Designing a minibinder against a DUF6294 family protein

The target was a DUF6294 family protein from Streptosporangiaceae, or possibly one domain of it. Its binding site combined several beta strands with neighbouring loops and a short helix, mixing aromatic and aliphatic side chains with charged ones.

Target sequence: MRGTRRMLGAVSTAAALITGLTFTTTGTAHAQDAADLPTKTFTFGTGRAGDCTMFSGAQWILRADGRAKFTGRVTSSDDDDAWLMWAKIKDADGAVLGWLRNSHANPTNRTKFVMNMPSHRDSYRWDLDYDDAEFSPRLFPLIEHMALSSHC

Starting binder, 73 residues: QDTEWYANDPLGGADADGGLTKAQEMQLEDLFEIALDLPDSEVDAFIERSISDPNFQRVFRRNVEKLKAHEAQ

In silico complex, binder last:
């Protein structure tokens, strides 16, 4: 038997005035739209360029709205060094679709990401958030591979 | 001088058909944004007027067709 047998004998009084207007508050729905978007994650093994090492487990995370984030850790055996990184996005056949853009870069260097490493004694977390990197969101459905290029 | 490596991509290299130069690759997103907003009947004319290199035309046309097919789903 269905669970709503609560209609037993309850008496409705004629004194009720019902203005039939119900509002559902939706004030918070818009704040989470970007967080619910699909993502594609690309994980990299150990990378080397010159005196520099990027540790295994670095990731680019691409979001369907054309935003991207990065996490990784880098070091140099030299002082006052810098890791320069470029990131290609590719389709399933390996054809290049484009390059990630640094949202804060000079227009003449829009595809370059830089991490400064002052001391050979340290390793450095390289964290870029979704405000820091971008690509054309129309490419998202075809992206299946990434390649990094580095100079250090 | 630059070191290149690939996430989850065992092939990793240039396209077997000769690939694109870095300068050509840098144009791709701007060209795609235009071509994807054109009617299908106008895409070939756009390619012919915008890209002179035959290999670049071939690679670009193939990818425009894939992107348009996906957007039509």
């Amino acid at each position: 038997m269905r669970g709503t047998r609560r209609m037993l004998g309850a008496v409705s009084t004629a004194a009720a005035l019902i203005t039939g207007l119900t509002f559902t508050t939706t004030g918070t729905a818009h704040a989470q739209d970007a967080a619910d978007l699909p993502t594609k994650t690309f994980t990299f093994g150990t990378g080397r360029a010159g005196d520099c090492t990027m540790f295994s487990g670095a990731q680019w995370i691409l979001r369907a709205d054309g935003r991207a984030k990065f996490t990784g850790r880098v070091t140099s055996s030299d002082d006052d060094d810098a890791w320069l990184m470029w990131a290609k996005i590719k389709d399933a056949d390996g054809a290049v679709l484009g390059w990630l853009r640094n949202s804060h870069a000079n227009p003449t260097n829009r595809t370059k990401f830089v991490m400064n490493m002052p001391s050979h004694r340290d390793s450095y977390r390289w964290d870029l958030d979704y405000d820091d990197a971008e690509f054309s969101p129309r490419l998202f459905p075809l992206i299946e591979h990434m390649a990094l290029s580095s100079h250090c | 001088q630059d070191t290149e490596w690939y996430a989850n991509d065992p092939l990793g290299g240039a396209d077997a058909d000769g690939g694109l130069t870095k300068a050509q690759e840098m144009q791709l997103e701007d060209l795609f944004e235009i071509a994807l907003d054109l009617p299908d009947s106008e895409v070939d004319a756009f390619i012919e007027r915008s890209i002179s290199d035959p290999n670049f035309q071939r690679v670009f046309r193939r990818n425009v067709e894939k992107l348009k097919a996906h957007e039509a789903q």

All structures and binding effects described here were predicted by computation, and none was measured.

The binder began with a strand paired to the target's Leu148 and Ser150, and its Trp5 lay against the target's Phe44, Met54 and Trp83. Its first and third helices met a patch including the target's Val96, Leu97, Trp99, Arg138 and Leu139. Each mutant carried substitutions in the binder and was compared with the baseline, the best design up to that point.

The first mutant had asparagine in place of Ala7 and methionine in place of Glu25. The predicted effect was strongly negative. Ala7, just beyond the strand, had nestled against the target's Phe42 and Phe44, a greasy spot that may suit an amide poorly. Glu25, in the first helix, had formed a salt bridge with the target's Lys88 and a hydrogen bond with its Trp99. The mutant could not be placed reliably, so its contacts were unknown.

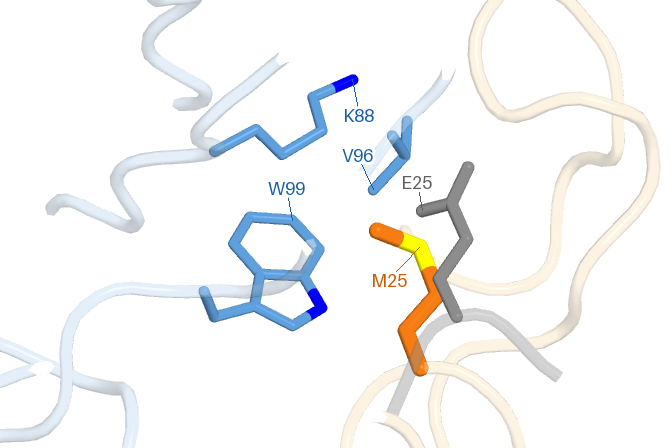
Methionine in place of Glu25 near the target's Lys88, Val96 and Trp99, with the old side chain gray, the new one orange and target residues blue. Dashes in these pictures mark polar contacts in a single prediction; some don't hold up in repeat predictions, and the text doesn't count them.

Leucine in place of Glu25, with glycine in place of Leu28, also had a large negative predicted effect. Again no dependable binding arrangement emerged. Leu28 had covered the target's Val96 and Leu97, whereas glycine offers no side chain and tends to loosen helices. Leucine at 25 could not supply glutamate's polar bonds either.

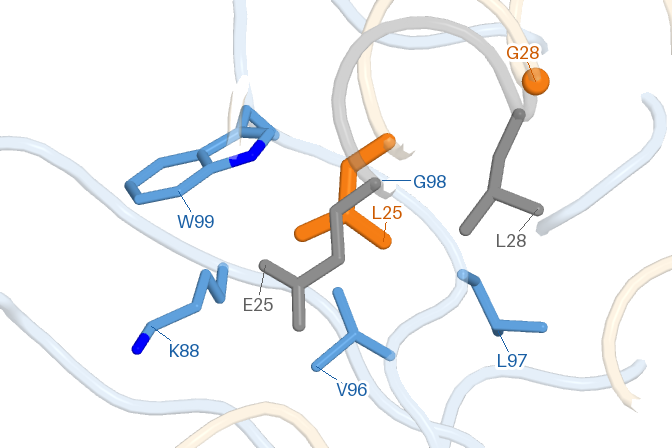
Leucine in place of Glu25 and glycine in place of Leu28, with the target's Lys88, Val96, Leu97 and Trp99.

With aspartate in place of Glu4, histidine in place of Tyr6 and aspartate in place of Glu71, the predicted effect was negative. His6 still touched the target's Ala147, and Asp71, in the third helix, kept the salt bridge to the target's Arg138. The clearest change was in the strand, where the shorter Asp4 hydrogen-bonded to the target's Ser149 instead of pairing with its Lys88, suggesting that reach mattered.

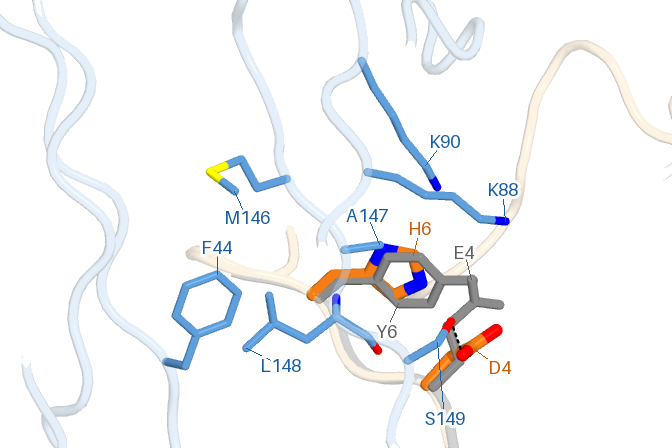
Aspartate in place of Glu4 and histidine in place of Tyr6, near the target's Lys88, Ala147 and Ser149.

Next came serine in place of Asp2, asparagine in place of Thr3 and glutamate in place of Met26. The predicted effect was positive. Asp2 had only grazed the target, but Ser2 hydrogen-bonded to its His151 and Ser150 backbone. Asn3 preserved threonine's contacts. Met26 had simply leaned on the target's Thr111, while Glu26 hydrogen-bonded to it and to Arg110 and touched Trp99. These polar bonds may have outweighed the loss of Glu25's salt bridge. All three substitutions entered the baseline.

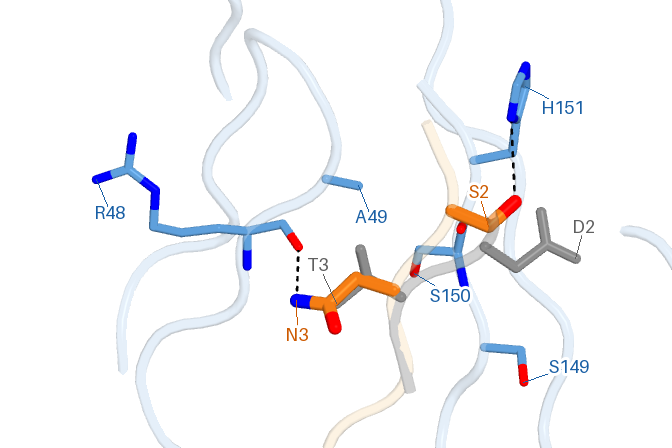
Serine in place of Asp2 and asparagine in place of Thr3, beside the target's Arg48, Ser150 and His151.

Proline in place of Ser2, arginine in place of Glu33 and alanine in place of Glu71 gave a sharply negative predicted effect. Pro2 lost serine's hydrogen bonds. Both glutamates had paired with the target's Arg138, but Ala71 made no lasting contact and Arg33 brought positive charge close to the target's Arg101. Removing acids from this basic patch probably contributed.

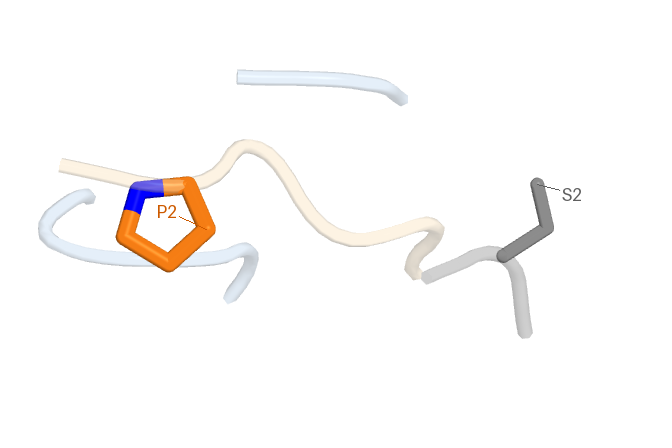
Proline in place of Ser2, with the old binder laid onto the new pose and no target residue close enough to draw.

For aspartate in place of Tyr6 and glutamine in place of Asn63, the predicted effect was positive. Tyrosine's contact with the target's Ala147 gave way to a salt bridge with its Lys90. In the third helix, the longer Gln63 kept a hydrogen bond to the target's Val96 backbone and also reached its Asp91. The binder's Glu25 regained the target's Lys88, while its Asp15 let go of that lysine. Either substitution could have driven the gain, and both were carried forward.

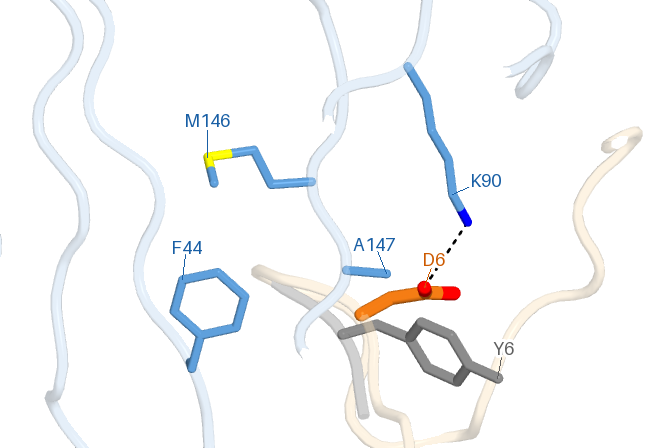
Aspartate in place of Tyr6, with the target's Phe44, Lys90, Met146 and Ala147.

A mutant with phenylalanine in place of Asp15 and glutamine in place of Glu25 had a negative predicted effect. Neither residue at loop position 15 held on to the target. Gln25 kept the contacts with the target's Val96 and Trp99 but, being neutral, lost the salt bridge. The binder also shifted, breaking its backbone pairing with the target's Leu148 and Ser150.

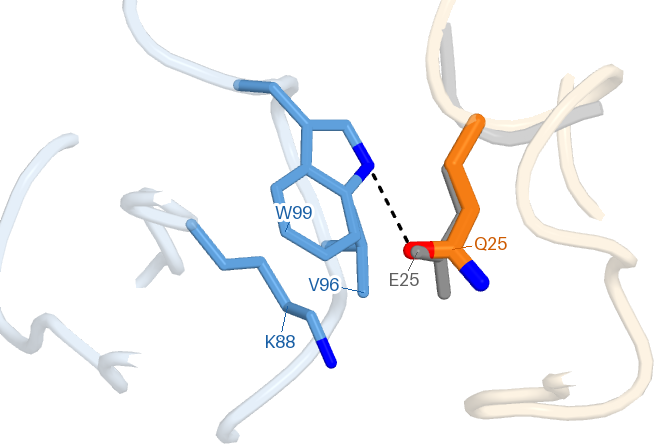
Glutamine in place of Glu25, near the target's Lys88, Val96 and Trp99.

When aspartate in place of Asn8 accompanied phenylalanine in place of Asp15, the prediction was again negative. Asp8 kept the loop's backbone bond to the target's Thr43 and added another hydrogen bond there, and Phe15 found the target's His145. However, the binder's Lys22 and Glu26 lost their hydrogen bonds to the target's Thr111, so the cost may have been indirect.

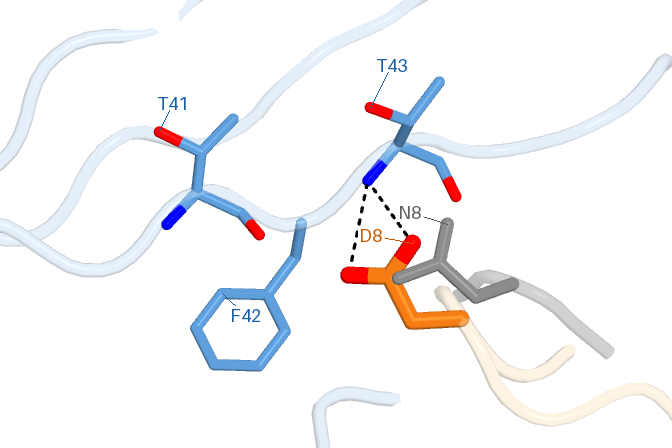
Aspartate in place of Asn8, beside the target's Thr41, Phe42 and Thr43.

Glutamine in place of Glu25, now with histidine in place of Phe32, was predicted to be about neutral, and the baseline stayed. His32, in the first helix, lay against the target's Leu97 and Leu139 as phenylalanine had. Gln25 again lacked the salt bridge, and the binder shifted and lost its original strand pairing. New salt bridges, from its Asp17 to the target's Lys90 and its Arg62 to the target's Asp93, may have compensated.

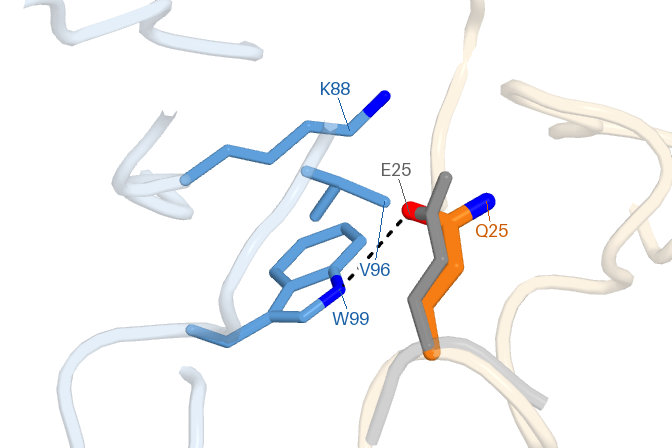
Glutamine in place of Glu25, shown with the target's Lys88, Val96 and Trp99.

Another mutant combined glutamate in place of Asp17, histidine in place of Glu25 and phenylalanine in place of Lys66. The predicted effect was essentially nil, leaving the baseline unchanged. Loop position 17 went from marginal contact to none that lasted, and His25 touched only the target's Trp99. In the third helix, Lys66 had paired with the target's Asp91 and Asp93, whereas Phe66 rested on its Pro141 and Leu142. The binder's Arg62 took over both aspartates, which probably softened the loss.

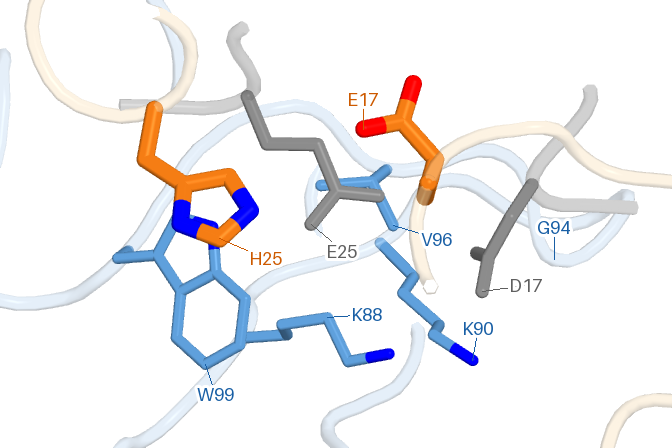
Histidine in place of Glu25 and glutamate in place of Asp17, near the target's Lys88, Lys90, Val96 and Trp99.

Aspartate in place of both Asn8 and Glu33 gave a negative predicted effect. This time Asp8 lost the backbone bond to the target's Thr43. Asp33 still hydrogen-bonded to the target's Ser136 but no longer paired with its Arg138, plausibly because it was one carbon shorter.

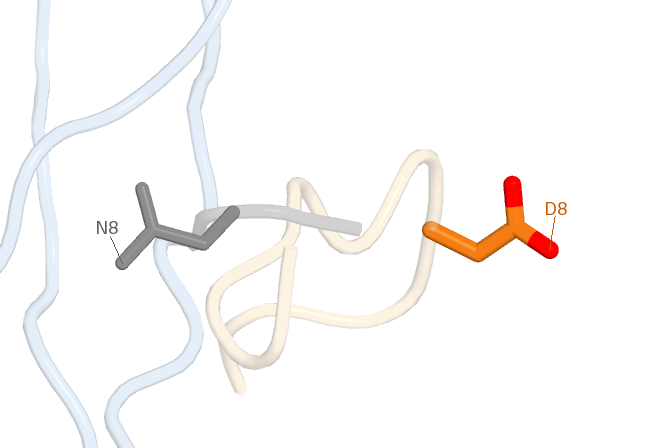
Aspartate in place of Asn8, with the old binder laid onto the new pose and no target residue within drawing range.

With proline in place of Ala7 and lysine in place of Glu26, the predicted effect was also negative. Pro7 lost contact with the target's Phe42 and Phe44, along with alanine's backbone bond to the target's Met146. Proline has no backbone NH to donate, which may have contributed. Lys26 touched the target's Trp99 but gave up the hydrogen bond to its Thr111.

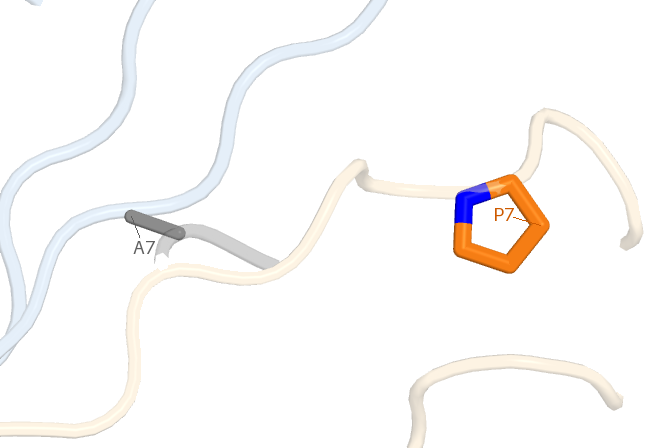
Proline in place of Ala7, with the old binder laid onto the new pose and no target residue near enough to show.

Isoleucine in place of Ala7, serine in place of Glu26 and methionine in place of Leu28 together had a negative predicted effect. Ile7 made no lasting contact despite being hydrophobic, hinting that this spot favored a small residue. Ser26 no longer reached the target's Thr111, and Met28 touched the target's Val96 but not its Leu97.

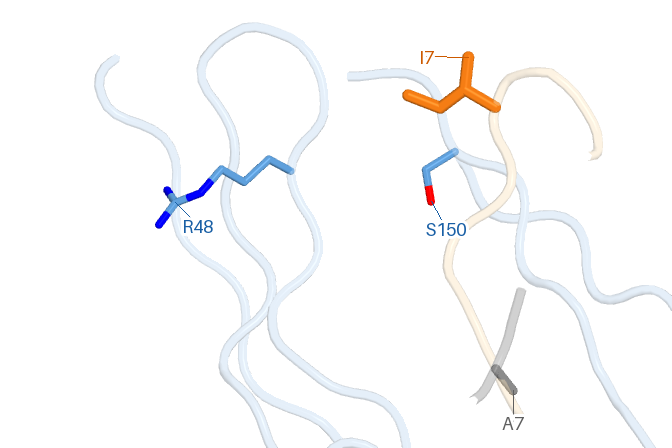
Isoleucine in place of Ala7, with the old binder laid onto the new pose and the target's Arg48 and Ser150 drawn.

The prediction for arginine in place of Glu4 and isoleucine in place of Leu36 was negative. Arg4 could not pair with the target's Lys88 and only brushed its Ala147 and Leu148, where glutamate had sat snugly. Ile36, in the first helix, still leaned on the target's Arg138, although the binder's nearby Glu33 lost its salt bridge to that arginine.

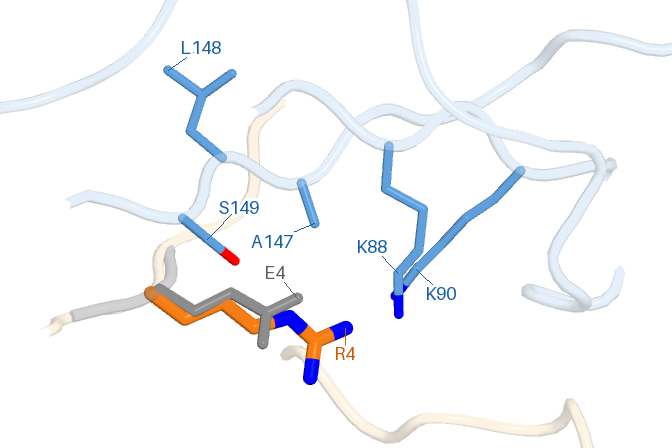
Arginine in place of Glu4, near the target's Lys88, Lys90, Ala147 and Leu148.

Methionine in place of Ala16 and glutamine in place of Leu28 produced a large negative predicted effect. Ala16 had skimmed the target's Asp93 to Ala95 loop, and Met16 found no stable partner. Gln28 hydrogen-bonded to the target's Val96 backbone, seemingly a poor exchange for leucine's hydrophobic contact with Val96 and Leu97. The binder moved and lost its original strand pairing.

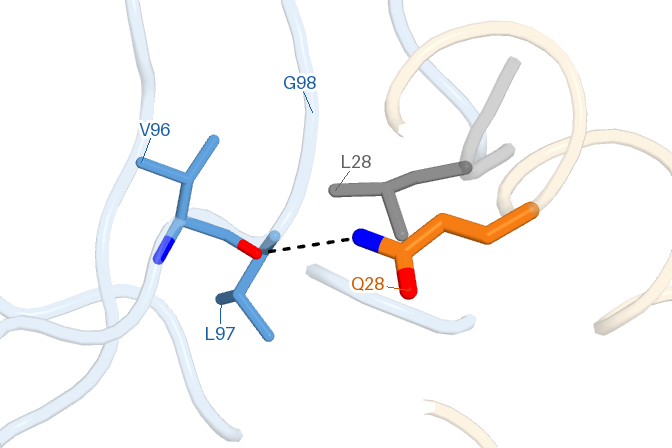
Glutamine in place of Leu28, beside the target's Val96, Leu97 and Gly98.

For tryptophan in place of Ala16, threonine in place of Asp30 and aspartate in place of Leu67, the predicted effect was strongly negative. The mutant's position was too uncertain to read contacts from. Asp30 had paired with the target's Arg110, and Leu67 had lain against its Leu139 and Leu142. A charge facing those leucines could be costly, as could tryptophan's bulk beside the target's loop.

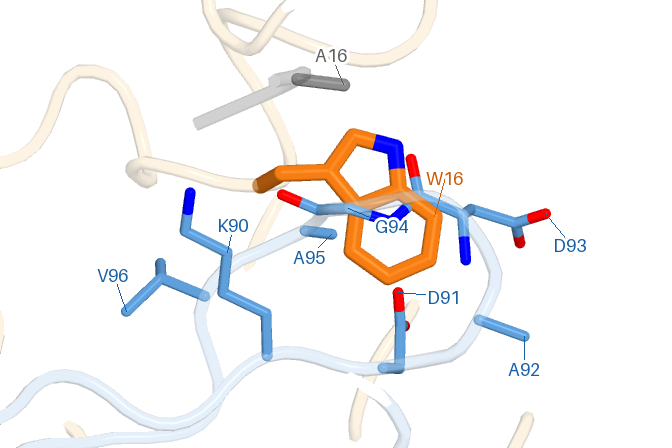
Tryptophan in place of Ala16, with the mutant laid onto the earlier design's pose beside the target's Lys90 to Val96.

Arginine in place of Glu4, tyrosine in place of Phe32 and glutamine in place of Glu71 had a heavily negative predicted effect. The strand slipped, and Arg4 now made backbone bonds to the target's Met146 and Leu148 with its charge near the target's Lys90. Tyr32 kept the target's Leu139 but lost its Leu97, and neutral Gln71 scarcely met its Arg138. Charge repulsion and lost contacts may have acted together.

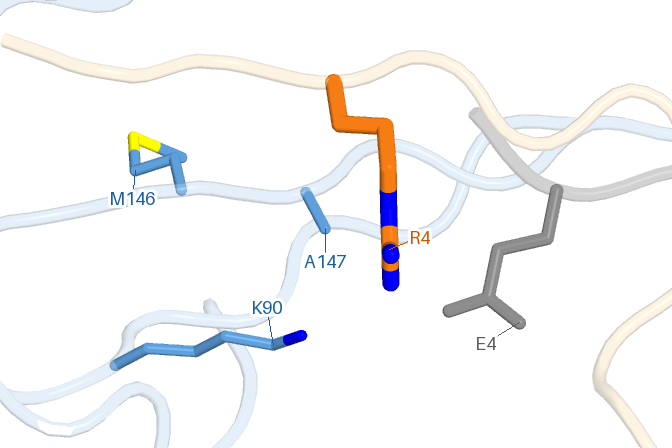
Arginine in place of Glu4, with the old binder laid onto the new pose near the target's Lys90, Met146 and Ala147.

The best design overall was the baseline carrying Ser2, Asn3, Asp6, Glu26 and Gln63. Its predicted binding was far better than that of the start, and its interface was modelled with confidence.

Final sequence: QSNEWDANDPLGGADADGGLTKAQEEQLEDLFEIALDLPDSEVDAFIERSISDPNFQRVFRRQVEKLKAHEAQ

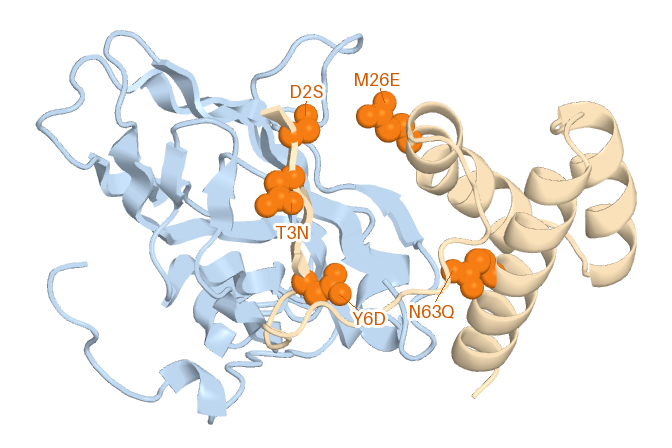
The final complex, with the target pale blue, the binder pale orange and side chains that differ from the start as orange spheres.

Because substitutions always came in groups, the lessons for single positions remain inferences. The predictions favored a binder strand paired along the target's Met146 to Cys152, with Trp5, never varied, in the hydrophobic pocket and a small Ala7 against the target's Phe42 and Phe44. On the helices they favored Leu28 and Leu67 against the target's nonpolar patch, with phenylalanine or perhaps histidine at 32.

Around that core, the predictions favored acids facing the target's basic residues: Glu4 for Lys88, Asp6 for Lys90, and Glu33 and Glu71 for Arg138. Ser2, Glu26 and Gln63 supplied hydrogen bonds to the target's His151, Thr111 and Asp91, respectively. The binder's Glu25 and Lys66 salt bridges appeared dispensable when others formed instead. The changes to avoid, on these predictions, were shortening or reversing the acids at binder positions 4 and 33, enlarging Ala7 or Ala16, and replacing Leu28 or Leu67 with polar residues.